The target was a bacterial thioesterase domain-containing protein.

Target sequence: MIWKQEFTLEGIQQICQNTLVDHLDIVFTDFGDNYLEATMPVDHRTVQPARLLHGGASVALAETIGSVASQLCIPNIETHMAVGVEINANHLRSATRGRVSGRATPLRIGRKLHIWEIRITDEKERLICVSRLTIAVVQRS

Starting minibinder sequence: DPDINKEFSLDKFISVMKEFFEEFKAKNPDLTDQDFEDFAAFARLDAGGEPTLSYSKVRFLFDVFVLLFDPNGEVTEEMAIEALN

Predicted structure:
């Protein structure tokens, strides 16, 4: 089990109120011993001009899940925080409606550096996007 | 521009960064060898299996190194590039 913090999906959602997470209607839906999941709609808030899910919206979902997961893996959160370093994404399939689902799983959880893989799928579980997110664990200023 | 096309050895980059890391570890007992190995693992992943780094990759990976280990900015990008030459 990778988590160093006690949490609930409701607690995570509440912390994310009035942020980009709320604006994009990102909803945290599940977690296990080594993963965190969230969904995001495919609608006027998240599509690009051709009405396909915007690749940048997929990246925002990936960054969100991985960053929250990183924060939950930090034992000393009063003095340290997760900050994004790098994200990359491979866009493999378009989506036009419904919701997409992202799952973050760890590739590496070091003391100062976390690396996540985020897989985003449509409602038929077809792969939309694969992303890798790198997080630095830094001291709070 | 020769600098834009220059490639650097990934293994030499890791070795040079390790030398800088050892200086910081000497001054900060909280740093561990595992902390550096996590950075090195990221650098190899970011290189995508290639044995060399572009100039822009070196700059990026150096910035990550500084973020993690050099809060006072004692090592500059110029120092790192010169050590790689």
């Amino acid at each position: 089990m990778i988590w160093k913090q006690e949490f609930t999906l409701e607690g995570i959602q509440q912390i994310c109120q009035n942020t980009l997470v709320d604006h994009l209607d990102i909803v945290f839906t599940d977690f296990g011993d080594n993963y965190l999941e969230a969904t995001m709609p495919v609608d006027h808030r998240t599509v690009q001009p051709a009405r396909l899910l915007h690749g940048g919206a997929s990246v925002a979902l990936a960054e969100t899940i991985g960053s929250v997961a990183s924060q939950l893996c930090i034992p000393n959160i009063e003095t340290h925080m997760a900050v994004g370093v790098e994200i990359n994404a491979n866009h493999l399939r378009s989506a036009t409606r419904g919701r997409v689902s992202g799952r973050a799983t760890p590739l590496r959880i070091g003391r100062k550096l976390h690396i996540w893989e985020i897989r985003i799928t449509d409602e038929k579980e077809r792969l939309i996007c694969v992303s890798r997110l790198t997080i630095a664990v830094v001291q709070r200023s | 521009d020769p600098d834009i096309n220059k490639e650097f050895s990934l293994d030499k980059f890791i070795s040079v960064m390790k030398e800088f890391f050892e200086e910081f570890k000497a001054k900060n007992p909280d740093l561990t060898d595992q902390d550096f190995e996590d950075f090195a693992a990221f650098a190899r992943l970011d290189a995508g299996g290639e044995p060399t780094l572009s100039y822009s990759k070196v700059r990026f990976l150096f910035d990550v190194f500084v973020l993690l280990f050099d809060p006072n900015g004692e090592v500059t990008e110029e120092m790192a590039i010169e050590a790689l030459n």

All structures and outcomes below were computed, so they are plausible predictions that no measurement has verified.

## Mutant 1: Asp38 to Thr

The first replacement was aspartate 38 to threonine, in the binder's second helix. Asp38 lay against the target's Arg108 and formed a salt bridge with it. With threonine, the binder was predicted to bind far less avidly, and the starting design remained the running best. The mutant could not be placed reliably on the target, but a short, neutral side chain presumably could not replace the charge pair.

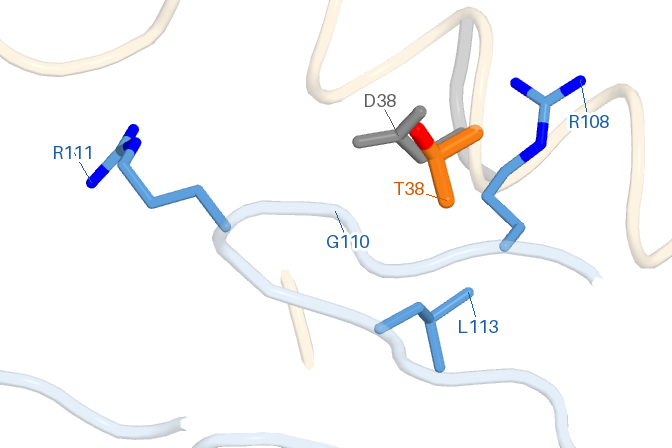
Aspartate 38 to threonine, with the old side chain in gray, the new one in orange, and target Arg108, Gly110, Arg111 and Leu113 in blue. Each close-up shows one of several predicted models, with close polar atoms joined by dashes; the text follows the consensus of the predictions, so the two can differ.

## Mutant 2: Asp38 to Tyr

Aspartate 38 to tyrosine put a large aromatic residue in place of the same partner of target Arg108. Due to this replacement, the modelled interaction was severely undermined, and the aspartate stayed. Again no dependable binding arrangement emerged. Since small and large neutral residues both fared badly, the negative charge was probably what mattered.

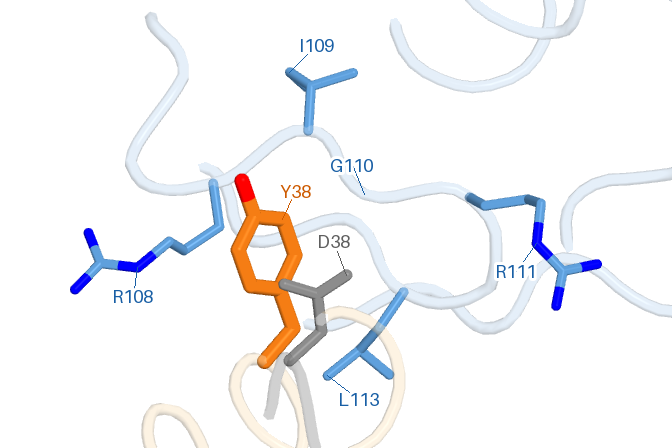
Aspartate 38 to tyrosine, shown with target Arg108, Ile109, Gly110, Arg111 and Leu113.

## Mutant 3: Leu68 to Trp

Leucine 68 to tryptophan altered the binder's third helix. Leu68 rested on the target's Lys112, Leu113 and Ala136 and had a backbone hydrogen bond with Lys112. The computed effect on binding was strongly unfavorable, so leucine was retained. The complex was too uncertain to show new contacts, though the indole ring may have been too bulky for the space.

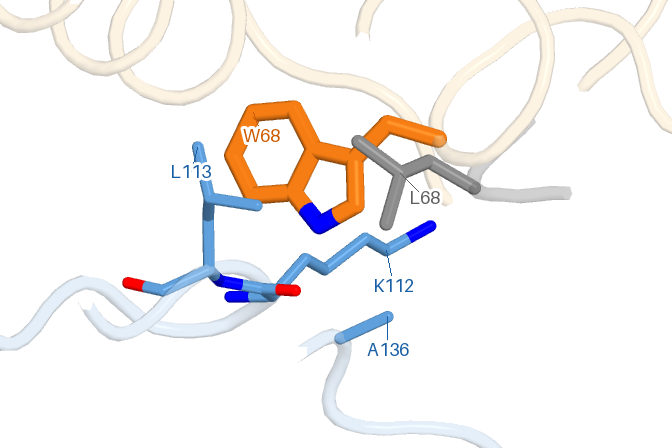
Leucine 68 to tryptophan, shown with target Lys112, Leu113 and Ala136.

## Mutant 4: Ala41 to Phe

Alanine 41 to phenylalanine enlarged a second-helix residue that had touched only the target's Arg108. Following this replacement, predicted binding was enhanced, and the mutant became the running best. Phe41 kept the Arg108 contact and also reached target Ile115. The ring likely buried nonpolar surface that a methyl group had left uncovered.

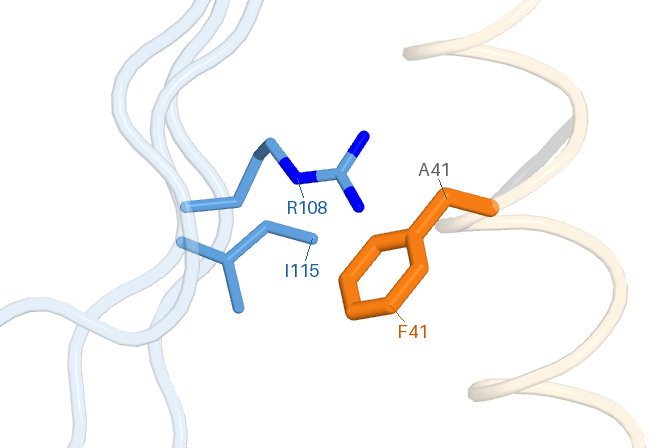
Alanine 41 to phenylalanine, shown with target Arg108 and Ile115.

## Mutant 5: Leu68 to Arg

With Phe41 carried forward, leucine 68 to arginine put a positive charge where leucine had met target Lys112, Leu113 and Ala136. As for modelled binding, it suffered badly, and the replacement was dropped. No trustworthy placement of the binder was found. Arginine probably spoiled a hydrophobic contact, and it may also have been repelled by Lys112.

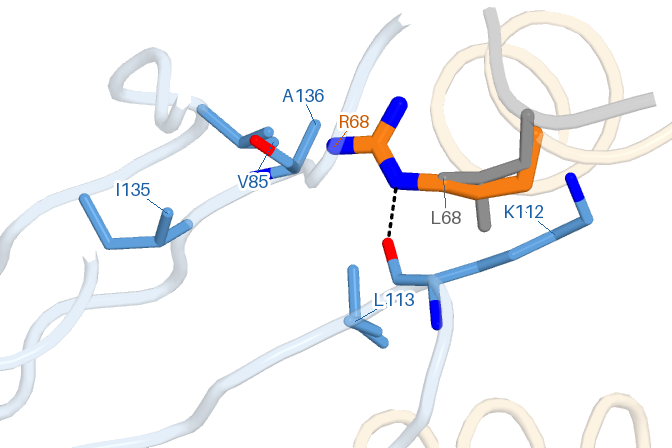
Leucine 68 to arginine, shown with target Val85, Lys112, Leu113, Ile135 and Ala136.

## Mutant 6: Asp35 to Glu

Aspartate 35 to glutamate lengthened a second-helix acid that formed a salt bridge with target Arg111 and leaned on Lys112. Introducing it kept the predicted affinity about the same, so the running best did not change. Glu35 preserved both interactions and added some packing against Arg111. These long, flexible residues of the target's loop could apparently accommodate an acid of either length.

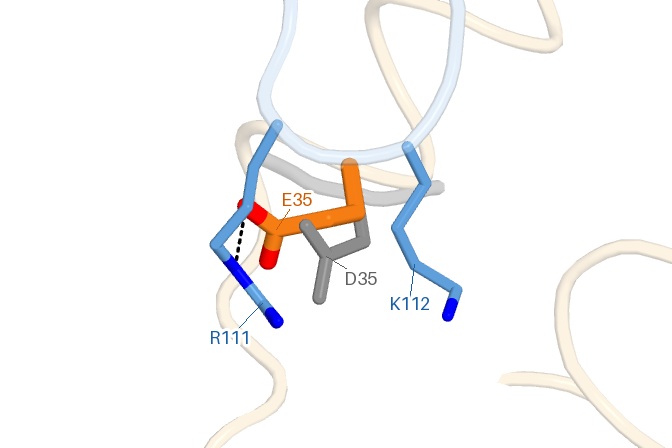
Aspartate 35 to glutamate, shown with target Arg111 and Lys112.

## Mutant 7: Asp46 to Ile

Aspartate 46 to isoleucine removed a second-helix negative charge that sat close to the target's similarly charged Glu86. With isoleucine, the binder was expected to bind much as before, and Asp46 was kept. Ile46 only grazed target Arg132. Either the repulsion had cost little, or relieving it was offset by leaving a hydrophobic side chain with almost nothing to cover.

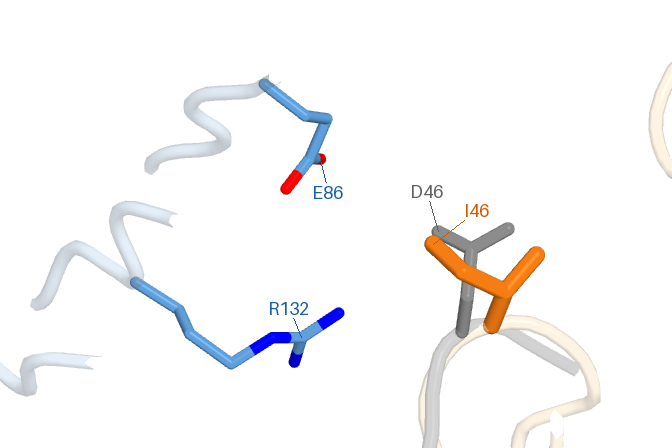
Aspartate 46 to isoleucine, shown with target Glu86 and Arg132.

## Mutant 8: Phe42 to Lys

Phenylalanine 42 to lysine replaced a second-helix ring that lay across Leu113, Ile115 and Thr134 on the target's strands. Due to this change, the predicted interaction was reinforced, and Lys42 joined Phe41 in the running best.

The lysine gave up Leu113 but still covered Ile115 and Thr134, adding a hydrogen bond to Thr134 and a salt bridge to target Glu86. Elsewhere, binder Phe41 reached target Leu107, binder Asp46 no longer sat near Glu86, and binder Val64 left target Val85. Lysine plausibly suited this mixed surface because its flexible hydrocarbon stem could pack while its amine found polar partners.

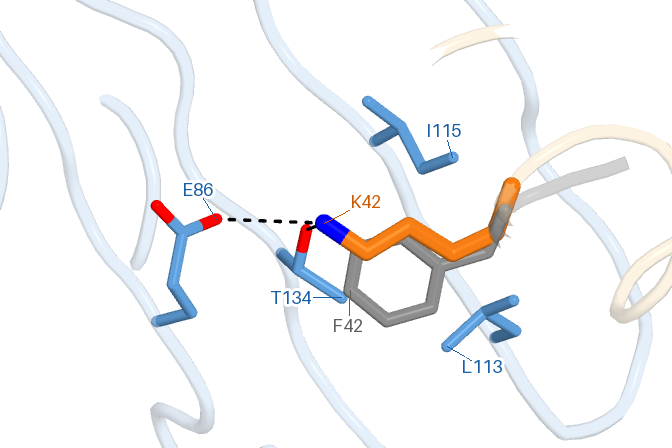
Phenylalanine 42 to lysine, shown with target Glu86, Leu113, Ile115 and Thr134.

## Mutant 9: Phe69 to Trp

Phenylalanine 69 to tryptophan enlarged a third-helix ring that rested against target Lys112. The computed effect on binding was unfavorable, and Phe69 stayed. Trp69 made no lasting contact with the target. Lys112 also lost its packing with binder Leu31 and Asp35 and its backbone hydrogen bond with binder Leu68, suggesting that the larger ring disturbed the whole cluster around that lysine.

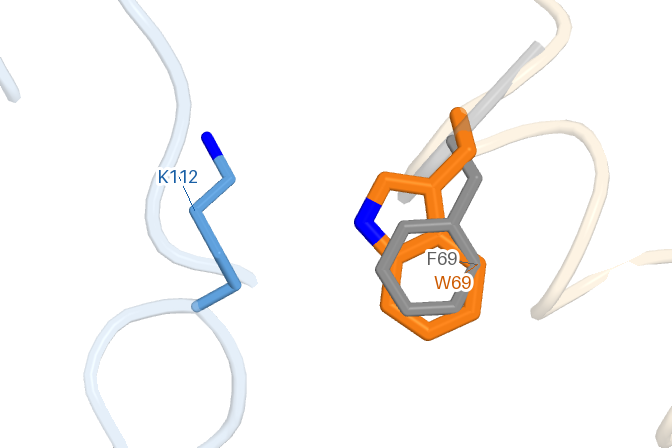
Phenylalanine 69 to tryptophan, shown with target Lys112.

## Mutant 10: Phe41 to Trp

Phenylalanine 41 to tryptophan changed the ring that by then covered target Leu107, Arg108 and Ile115. Following this replacement, modelled binding was reduced, so the running best kept Phe41. Trp41 touched the same residues, but binder Asp38 no longer packed against Arg108, and binder Leu68 lost its backbone hydrogen bond with target Lys112. Phenylalanine seemed to fill the site already, with extra bulk only shifting its neighbors.

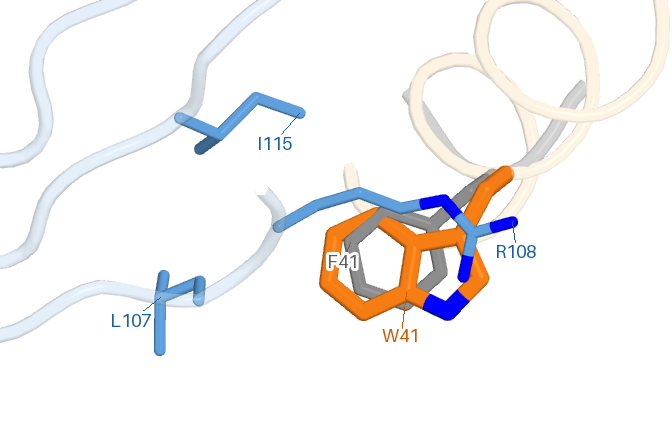
Phenylalanine 41 to tryptophan, shown with target Leu107, Arg108 and Ile115.

## Mutant 11: Lys42 to His

Lysine 42 to histidine replaced the residue that paired with target Glu86, covered Ile115 and Thr134, and hydrogen-bonded to Thr134. In this case predicted binding suffered greatly, and lysine was retained. His42 kept the Thr134 interactions and touched target Leu113, but it lost Ile115 and the salt bridge, while binder Asp46 was again close to Glu86. A rigid, polar, mostly neutral ring probably offered neither a charge pair nor good hydrophobic packing.

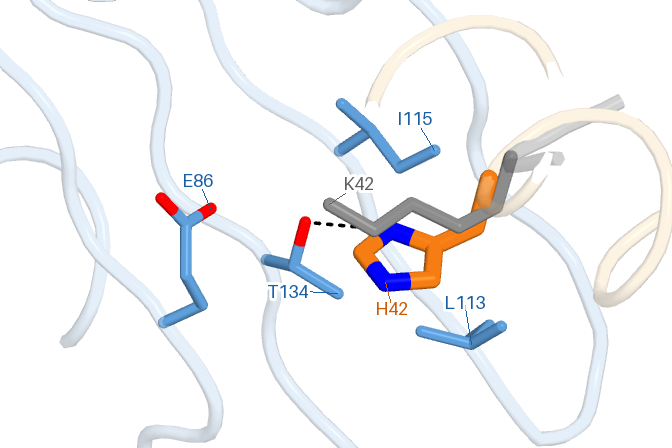
Lysine 42 to histidine, shown with target Glu86, Leu113, Ile115 and Thr134.

## Mutant 12: Positions 41, 45 and 69

This mutant combined phenylalanine 41 to tryptophan, leucine 45 to lysine and phenylalanine 69 to alanine. Phe41 had covered target Leu107, Arg108 and Ile115; Leu45, in the second helix, had lain on target Ile115 and Arg132; and Phe69 had met target Lys112. Introducing all three sharply lowered the predicted affinity, and none was carried forward.

Trp41 kept the same partners, Lys45 lost Ile115 and brought a positive charge beside Arg132, and Ala69 had no stable contact. Binder Leu68 lost its backbone hydrogen bond, although binder Asp46 gained a salt bridge to Arg132 and binder Val64 reached target Leu113. Repulsion and lost packing were likely contributors, but only Trp41 had been tried alone, so the further loss could not be assigned.

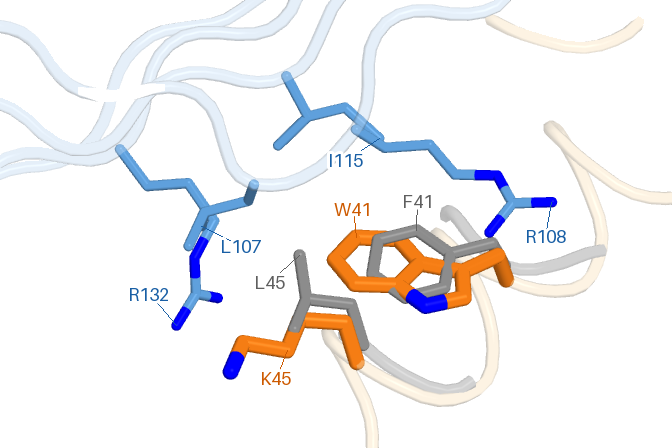
Phenylalanine 41 to tryptophan and leucine 45 to lysine, shown with target Leu107, Arg108, Ile115 and Arg132.

## Mutant 13: Positions 24, 42 and 77

Phenylalanine 24 to leucine, lysine 42 to leucine and glutamate 77 to phenylalanine came together. Phe24 in the first helix and Glu77 in the fourth had no persistent target contacts, whereas Lys42 engaged target Glu86, Ile115 and Thr134. With these replacements, the binder was predicted to bind more avidly, and all three entered the running best.

Leu42 gave up lysine's polar bonds and settled on target Leu113 and Ile115, while Leu24 and Phe77 stayed out of the interface. Binder Asp30 and Asp46 gained salt bridges to target Arg111 and Arg132, respectively. Target Lys112 lost its contact with binder Leu31 and its backbone hydrogen bond with binder Leu68. Position 42 may prefer an aliphatic chain, as in lysine or leucine, to a ring. However, the other replacements could have acted through the binder's fold, so Leu42 could not be given the credit.

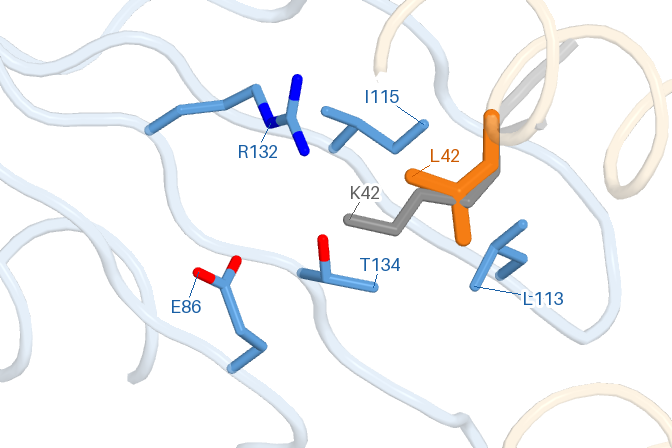
Lysine 42 to leucine, shown with target Glu86, Leu113, Ile115, Arg132 and Thr134.

## Mutant 14: Leu68 to Asp

Leucine 68 to aspartate placed a short acid where leucine touched target Lys112 and Leu113. Due to this replacement, the computed interaction was greatly weakened, and Leu68 stayed. Asp68 touched only Lys112, without forming a salt bridge. Binder Val64 picked up Leu113, but binder Leu42 lost it, and binder Phe41 lost target Leu107. Together with the tryptophan and arginine results, this pointed to a need for a medium-sized hydrophobic residue.

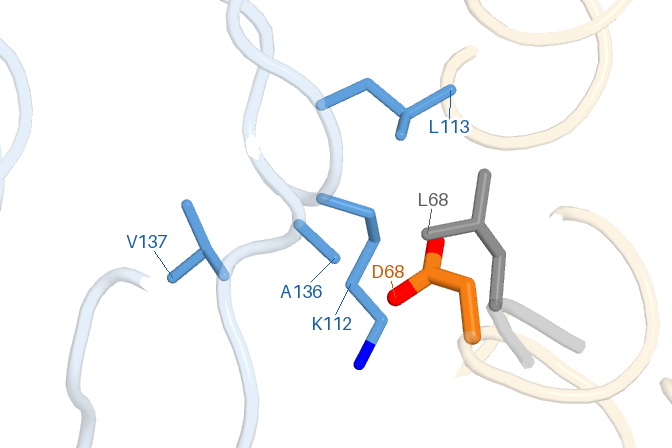
Leucine 68 to aspartate, shown with target Lys112, Leu113, Ala136 and Val137.

## Mutant 15: Leu45 to Gln

Leucine 45 to glutamine put a polar amide where leucine had covered target Ile115 and Arg132. The predicted effect on binding was unfavorable, leaving the running best unchanged. Gln45 merely brushed Arg132, and the salt bridge from binder Asp46 to that arginine disappeared. Leucine may have both shielded Ile115 and held Arg132 in position for the neighboring acid.

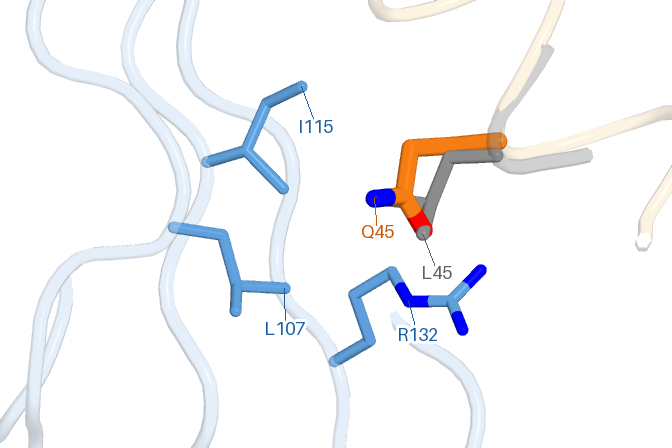
Leucine 45 to glutamine, shown with target Leu107, Ile115 and Arg132.

## Mutant 16: Positions 35, 45 and 67

This mutant carried aspartate 35 to tryptophan, leucine 45 to glutamate and leucine 67 to tyrosine. Asp35 had paired with target Arg111 and touched Lys112, Leu45 had covered target Ile115 and Arg132, and third-helix Leu67 had rested on target Ala136. Following these replacements, modelled binding was much reduced, and none was kept.

Trp35 retained only Lys112. Glu45 made glancing contact with target Leu107 and Arg132, as did Tyr67 with target Val83, Val85, Ala136 and Val138. Binder Asp30 lost its bonds to Arg111, while binder Asp38 traded its packing on target Arg108 for contact with Gly110 and hydrogen bonds to the backbone of Arg111 and Lys112. Lost charge pairs and looser packing probably both hurt, though the replacements' separate effects were unknown.

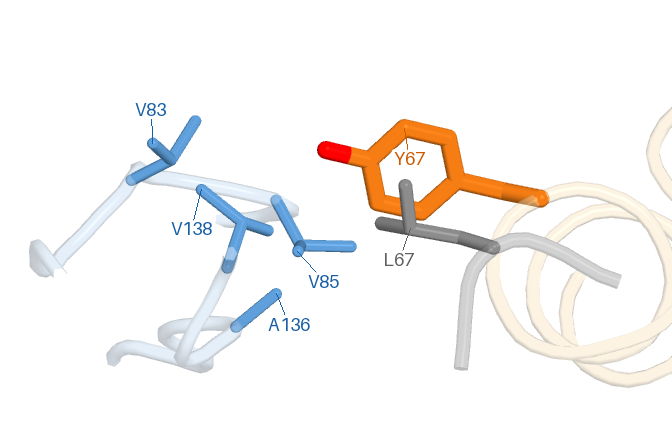
Leucine 67 to tyrosine, shown with target Val83, Val85, Ala136 and Val138.

## The resulting design

The best design overall was mutant 13, which differed from the start by Leu24, Phe41, Leu42 and Phe77. It was predicted to bind far better than the starting design, with a confidently modelled interface.

Final sequence: DPDINKEFSLDKFISVMKEFFEELKAKNPDLTDQDFEDFAFLARLDAGGEPTLSYSKVRFLFDVFVLLFDPNGEVTFEMAIEALN

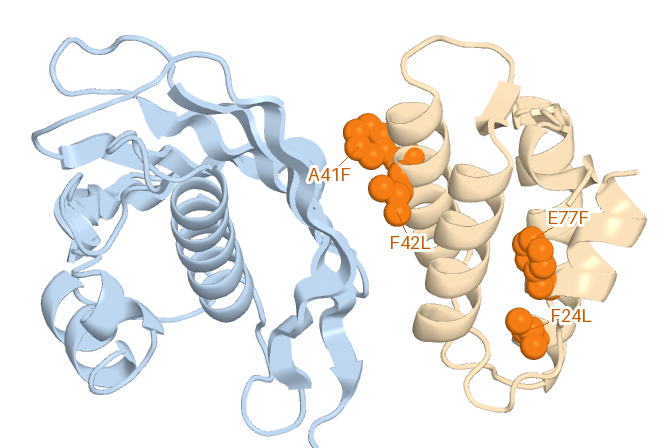
The whole final complex, with the target in pale blue, the binder in pale orange and the side chains that differ from the start as orange spheres.

The predictions favored a hydrophobic center on the binder's second and third helices. Phe41, Leu42, Leu45 and Leu68 covered the target's strands around Leu107, Leu113 and Ile115, while binder Phe60 lay on target Val85 and Glu86, Leu67 on target Ala136, and Phe69 on target Lys112. Position 42 also accepted lysine, which could reach Glu86.

Around that center, they favored acids facing the target's arginines: binder Asp38 for Arg108, Asp30 and either acid at position 35 for Arg111, and Asp46 for Arg132, although Asp46 had been replaceable before that bridge formed. They argued against removing the charge at position 38, putting polar or charged residues at 45 or 68, placing histidine at 42, or crowding 41, 68 or 69 with tryptophan.